Designing a nanobody against a DUF2384 domain-containing protein

How can one binder cover greasy side chains while also satisfying the polar groups beside them? That is the problem posed by this site on a DUF2384 domain-containing protein from Rhodoferax sp., where helices bearing methionine, alanine and aromatic residues adjoin more polar loops. All structures and effects on binding described here are computed, and none has been measured.

Target sequence: MPVTASVPTTQPDPGIVLAKATLKAATLLGFTGTVLGKVIGLSEASISRIGMGGRPLQPHTKEGELAALLVRTFSALDAMVGNDPQCRLAWLTSHNKALNGTPKDLMQTVQGLVLVTGYLDSMRTKI

Starting nanobody (VHH): QVQLAESGGGLVQAGGSLRLSCAASGRTSSIWLMGWFRQAPGKERDFVAGIMMRDGNAYYADSVKGRFTITRDNYKNTLYLQMDSLKPEDTAVYYCKGVEFKGGGEPSEQVWGQGTLVTVSS

Modelled complex:
Amino acid sequence: MPVTASVPTTQPDPGIVLAKATLKAATLLGFTGTVLGKVIGLSEASISRIGMGGRPLQPHTKEGELAALLVRTFSALDAMVGNDPQCRLAWLTSHNKALNGTPKDLMQTVQGLVLVTGYLDSMRTKI
Amino acid sequence: QVQLAESGGGLVQAGGSLRLSCAASGRTSSIWLMGWFRQAPGKERDFVAGIMMRDGNAYYADSVKGRFTITRDNYKNTLYLQMDSLKPEDTAVYYCKGVEFKGGGEPSEQVWGQGTLVTVSS
């Protein structure tokens, strides 16, 4: 018998789990693959491979950390708007005076994503 | 609990104006966001305008930008929707909504008013 060097991947893979969560969040935020690529720092080809299930999104990489931040941003926004998709999208596409920009556009840079996440986190605090 | 009551609806000719009010009562300090939604006959509720209670940032559906203005009066616990340049497609029942912070990882709670009818005739 030849050596069987690999074990079948029947267990949940954290990279696959993060990839699925990221794609779902991007879809619900109305992001194209091009926009998602700008947000998490991956090429359109890489986003396409992730969407087809051919590539995991490893949590402990820079793109994995940005993807996790995007998922957190979606969760915070969704909670703030009471799970309303229309309100969520209107918020994303409207100019926000506190952020001095449109959140969807800001999120396409690392600095802007951090700013948007921080804004939403500050709105969720009791203080 | 928070309760919301809308008023100010009515019949108006196209190009006209109306101002809706939403009076909030009860424990209003936990409301993160307030807003207006509308429902035309046979359609789902559509978002119109919202305002963040903490910093007053307002945002609008594309269909009403430049024509509608959401404002608040924190002293009276009242939300307003000034509707200008009204069109027949603005005809709907308008609902006030509040989203309440629960804390501790609890889901947000939505509160709705009973609605006020706006009819815009051509």

Residues are numbered sequentially along each chain, without an antibody numbering scheme. Mutations are always in the binder. Each variant is made from, and compared with, the best design so far, called the reference, which at first is the starting nanobody.

1. What does Y59R do in CDR2? It is predicted to diminish binding greatly. The tyrosine lies against the target's C87, A90 and W91, a largely nonpolar patch well suited to a flat ring. With arginine, the model finds no reliable way to seat the binder, probably because a flexible, charged chain is a poor substitute for that ring.

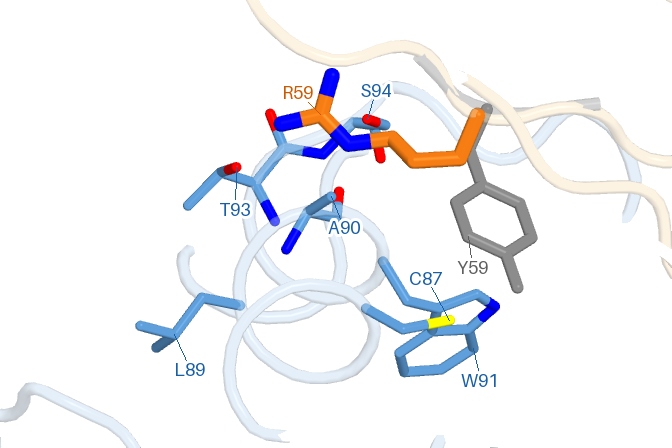
Y59R laid onto the reference pose near target C87, A90 and W91, with the old side chain gray, the new one orange and target residues blue. Only one of the repeated predictions is pictured each time, with dashes for its possible hydrogen bonds; the text goes by what most predictions agree on, which may be fewer bonds.

2. How does R54V, also in CDR2, fare? This variant is far less likely to bind, by the model. The arginine rests on target M123 and hydrogen bonds to the backbone of target S122. Valine is much shorter and has no side-chain donor, and the variant has no dependable pose from which to read new contacts.

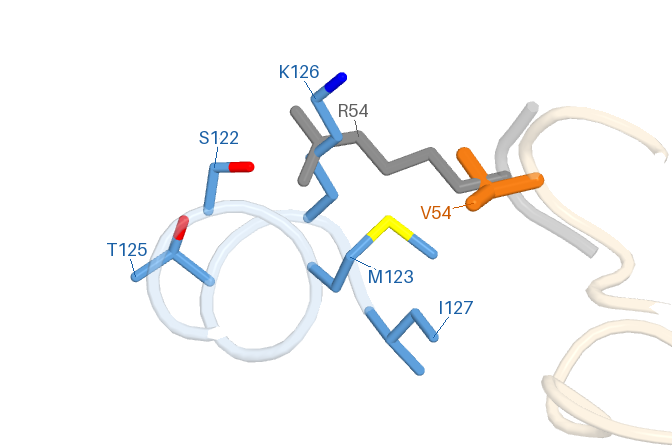
R54V beside target S122, M123 and T125.

3. What happens with R54Y? The modelled interface deteriorates severely, and the binder's placement becomes uncertain. Tyrosine offers bulk and a hydroxyl, but it is rigid and uncharged. It may be unable to lie along target M123 and meet the backbone as arginine does.

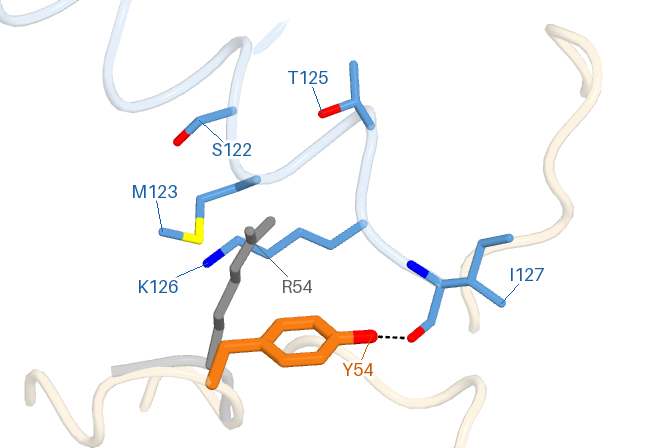
R54Y with target S122, M123 and T125 nearby.

4. And with R54I? Predicted binding falls steeply, again without a trustworthy pose. Isoleucine could in principle pair with a methionine such as target M123, but it cannot replace the hydrogen bond to target S122. Nonpolar surface alone appears insufficient here.

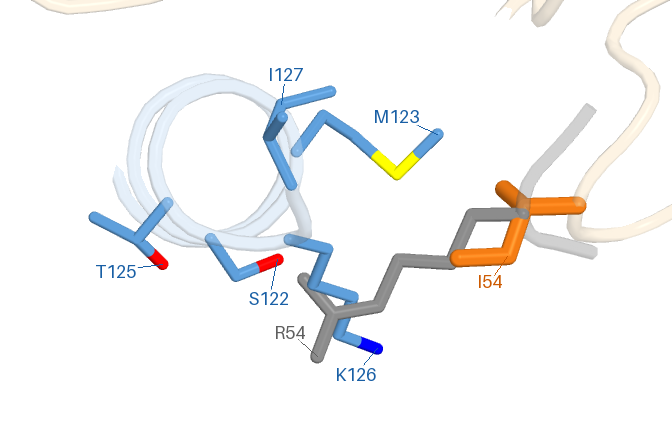
R54I near target S122, M123 and K126.

5. What is the effect of L33N in CDR1? It is predicted to boost binding. Leucine sits against target C87, whereas asparagine only grazes target M80 and V81. Around it, binder F37 picks up C87 and binder M52 trades target Y119 for W91. The binder also gives up a backbone-mediated hydrogen bond between its R45 and target Q86, and the salt bridge from its K97 to target D84. Since asparagine itself does so little, the gain may come from letting its neighbours settle differently. L33N is carried forward in the new reference.

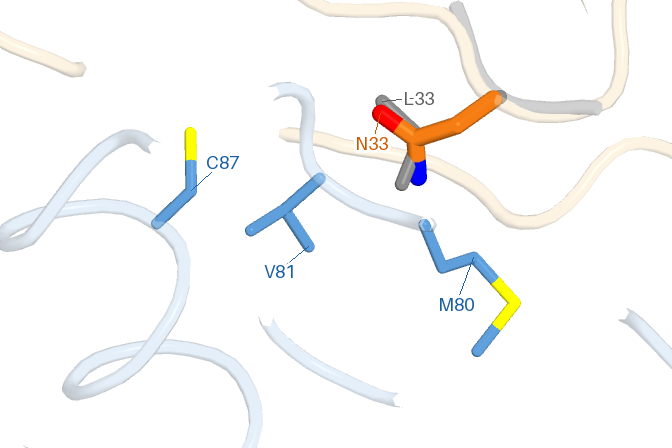
L33N among target M80, V81 and C87.

6. On this reference, what does R54G do? The modelled interface deteriorates drastically, leaving no credible pose. Glycine removes the side chain that reaches target S122 and M123, and may also loosen CDR2. Taken with valine, tyrosine and isoleucine, it suggests that the position depends on arginine's combination of length, charge and hydrogen bonding, though these features cannot be separated here.

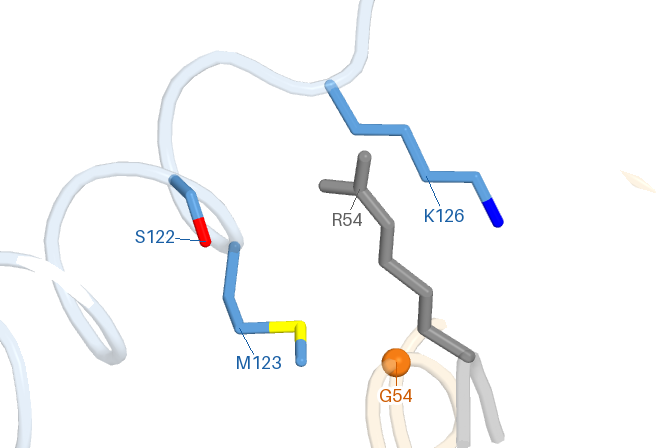
R54G laid onto the reference pose beside target S122, M123 and K126.

7. How does M52L in CDR2 compare? By the model, it is much less likely to bind. Methionine now nestles against target M80 and W91, and the leucine variant cannot be placed with any assurance. Both residues are hydrophobic and similar in size, so shape is the likely issue: leucine branches where methionine is slim and pliable.

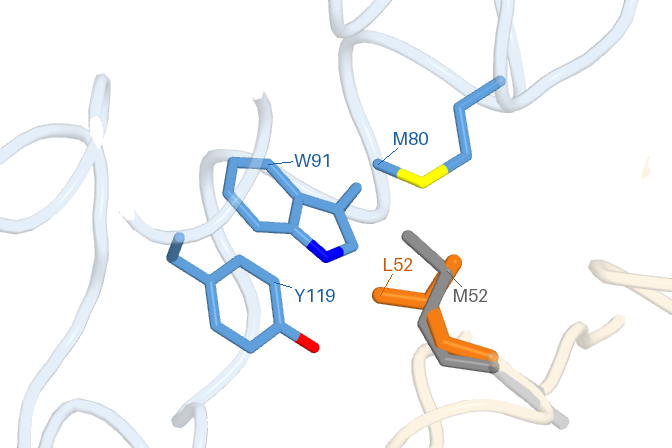
M52L laid onto the reference pose near target M80, W91 and Y119.

8. What follows from D55N in CDR2? It is predicted to diminish binding sharply. Aspartate hydrogen bonds to target Y119 and lies against both Y119 and M123. Asparagine keeps the hydrogen bond but loses the packing. Farther off, binder K97 regains its salt bridge with target D84 while releasing the backbone of V81. With nearly the same shape in both residues, the negative charge may be what matters, although the lost contacts could also contribute.

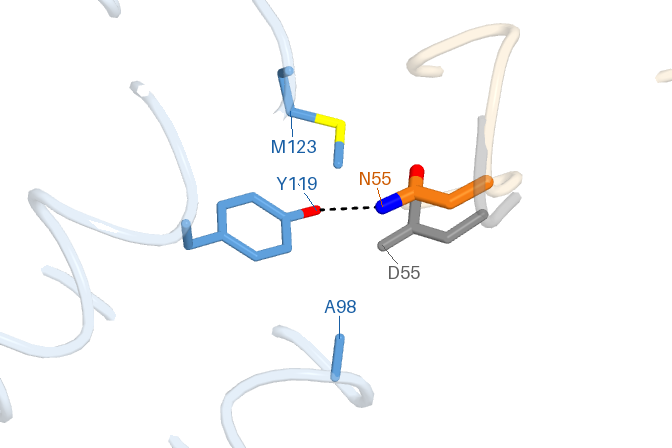
D55N next to target A98, Y119 and M123.

9. What does the model make of Y59S? The modelled interface deteriorates badly, and no convincing pose emerges. Serine retains a hydroxyl but lacks the ring that covers target C87, A90 and W91. Since neither a small polar residue nor a long charged one serves, the broad aromatic face is probably what this patch needs.

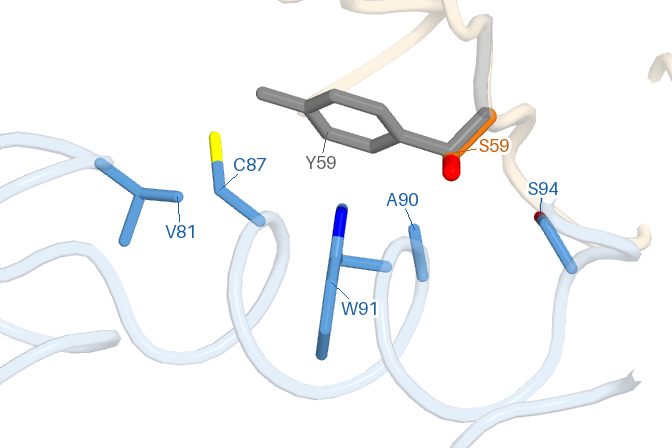
Y59S laid onto the reference pose by target C87, A90 and W91.

10. What does F101Q do in CDR3? This variant is more likely to bind, by the model. The phenylalanine, which touches target K126 in the starting design, has no consistent partner in the current reference. Glutamine just brushes target R124, and binder W32 recovers its contact with target A79. Replacing an idle hydrophobic ring with a polar group may suit this edge of the site, but the contacts explain the gain only in part. The reference becomes L33N+F101Q.

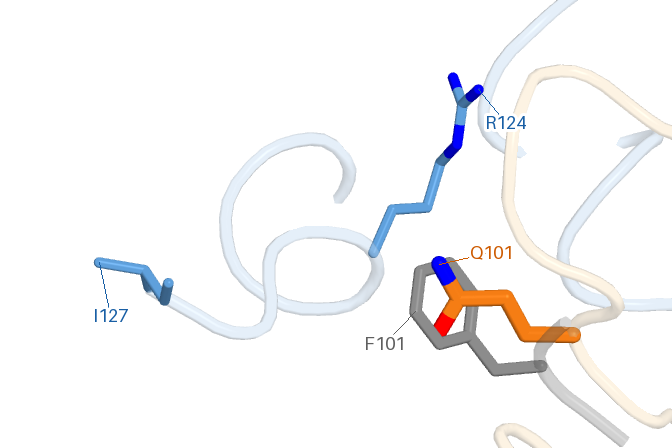
F101Q near target R124 and I127.

11. How does M52Y fare? Predicted binding drops heavily, and the model cannot settle on a placement. A stiff, bulky ring probably does not fit where methionine meets target M80 and W91. As with leucine, the result points to a need for a narrow chain that can bend to the surface.

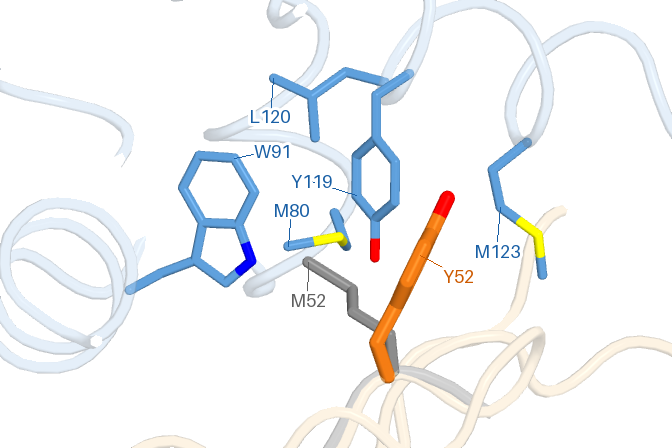
M52Y amid target M80, W91, Y119 and M123.

12. What about D55L? It is far less likely to bind, by the model. Leucine preserves the packing on target Y119 and M123 but cannot hydrogen bond. Binder N57 takes over the bond to Y119 and abandons its own to target W91 and N96. So asparagine keeps the hydrogen bond, leucine keeps the packing, and neither suffices. Aspartate seems to be valued for doing both, or for the charge that both replacements lack.

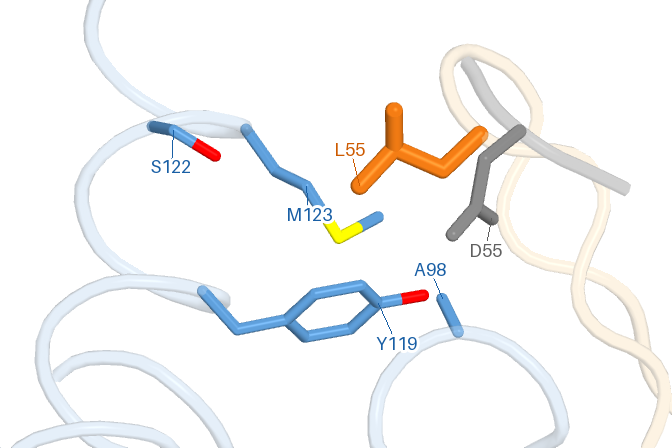
D55L alongside target Y119, S122 and M123.

13. What results from S108Y in CDR3? The modelled interface deteriorates. Serine hydrogen bonds to the backbone of target A79, and tyrosine replaces that bond with packing on A79 and G82. Binder N33 gains contact with target M80 and binder R54 bonds to target T125, but binder Y59 comes away from target C87. The large ring may nudge the binder out of its preferred seat, at a cost that the added contacts do not repay.

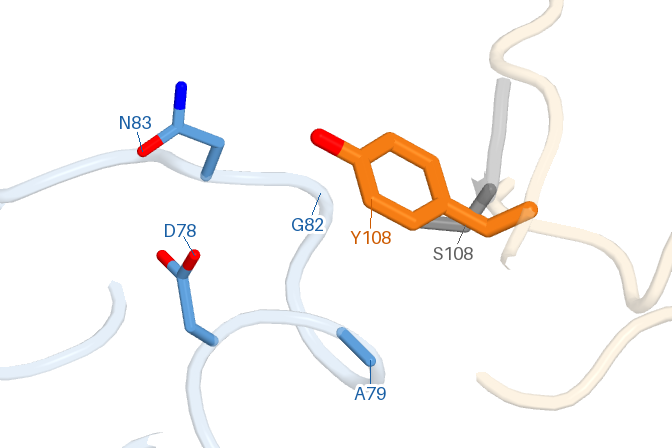
S108Y near target A79, G82 and N83.

14. What does K97R do in CDR3? It is predicted to boost binding. Arginine keeps both the positive charge and lysine's hydrogen bond to the backbone of target V81, while framework residue D46 regains a hydrogen bond to target Q86. The guanidinium group, with its spread of donors, may hold the backbone carbonyl more steadily, though the local contacts look unchanged. K97R joins the reference.

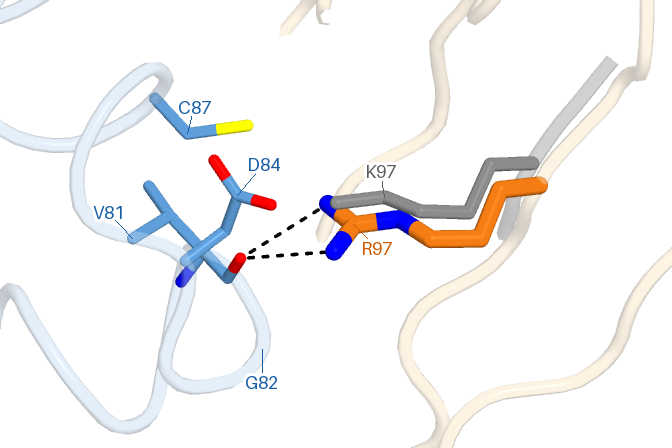
K97R by target V81, G82 and D84.

15. How does S108Q compare? The modelled interface is essentially unchanged in quality, so the reference keeps serine. Glutamine leans on target A79 in place of hydrogen bonding to its backbone. That bond therefore appears replaceable, which suggests that tyrosine's penalty owes more to its bulk and rigidity than to the loss of the bond.

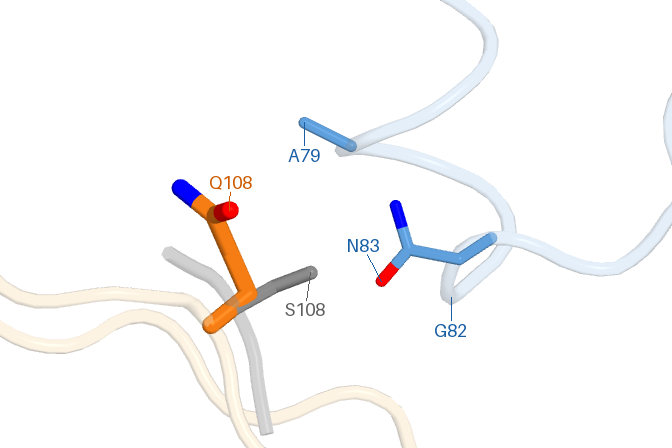
S108Q beside target A79, G82 and N83.

The best design overall is L33N+F101Q+K97R. By the model, it is far more likely to bind than the starting nanobody, and its interface is predicted with confidence.

Final sequence: QVQLAESGGGLVQAGGSLRLSCAASGRTSSIWNMGWFRQAPGKERDFVAGIMMRDGNAYYADSVKGRFTITRDNYKNTLYLQMDSLKPEDTAVYYCRGVEQKGGGEPSEQVWGQGTLVTVSS

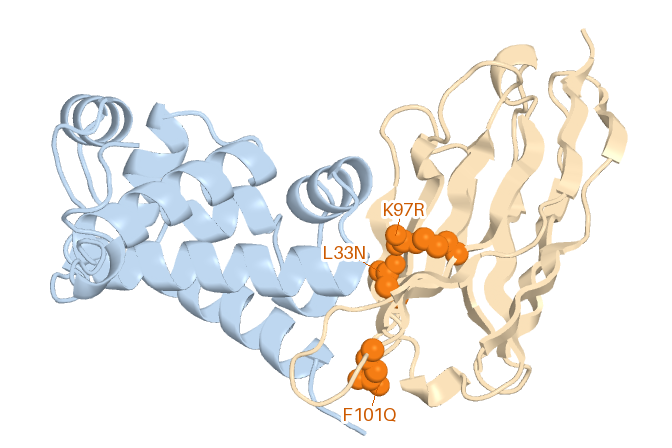
The whole final complex, with the target pale blue, the binder pale orange and the side chains that differ from the start as orange spheres.

What, then, does this target want from a binder? The predictions favor leaving CDR2 intact. That means an aromatic ring at binder position 59 over target C87, A90 and W91, and a slender methionine at 52 against target M80 and W91. It also means an aspartate at 55 on target Y119, and an arginine at 54 that lies along target M123 and reaches the nearby backbone, at T125 in the final design.

In CDR3, the predictions favor arginine at 97 facing the backbone of target V81, and serine or glutamine at 108 beside target A79. At positions 33 and 101, which make little direct contact in the final design, polar amides are preferred to the original hydrophobic residues. The binder's W32, F37, D46, F47, N57, V99 and Q110 complete the modelled interface, but their preferences are untested.

The changes to avoid, on these predictions, are losing the ring at 59, putting a branched or aromatic residue at 52, neutralizing 54 or 55, and adding a bulky ring at 108. Even a conservative swap such as M52L or D55N can carry a large predicted cost.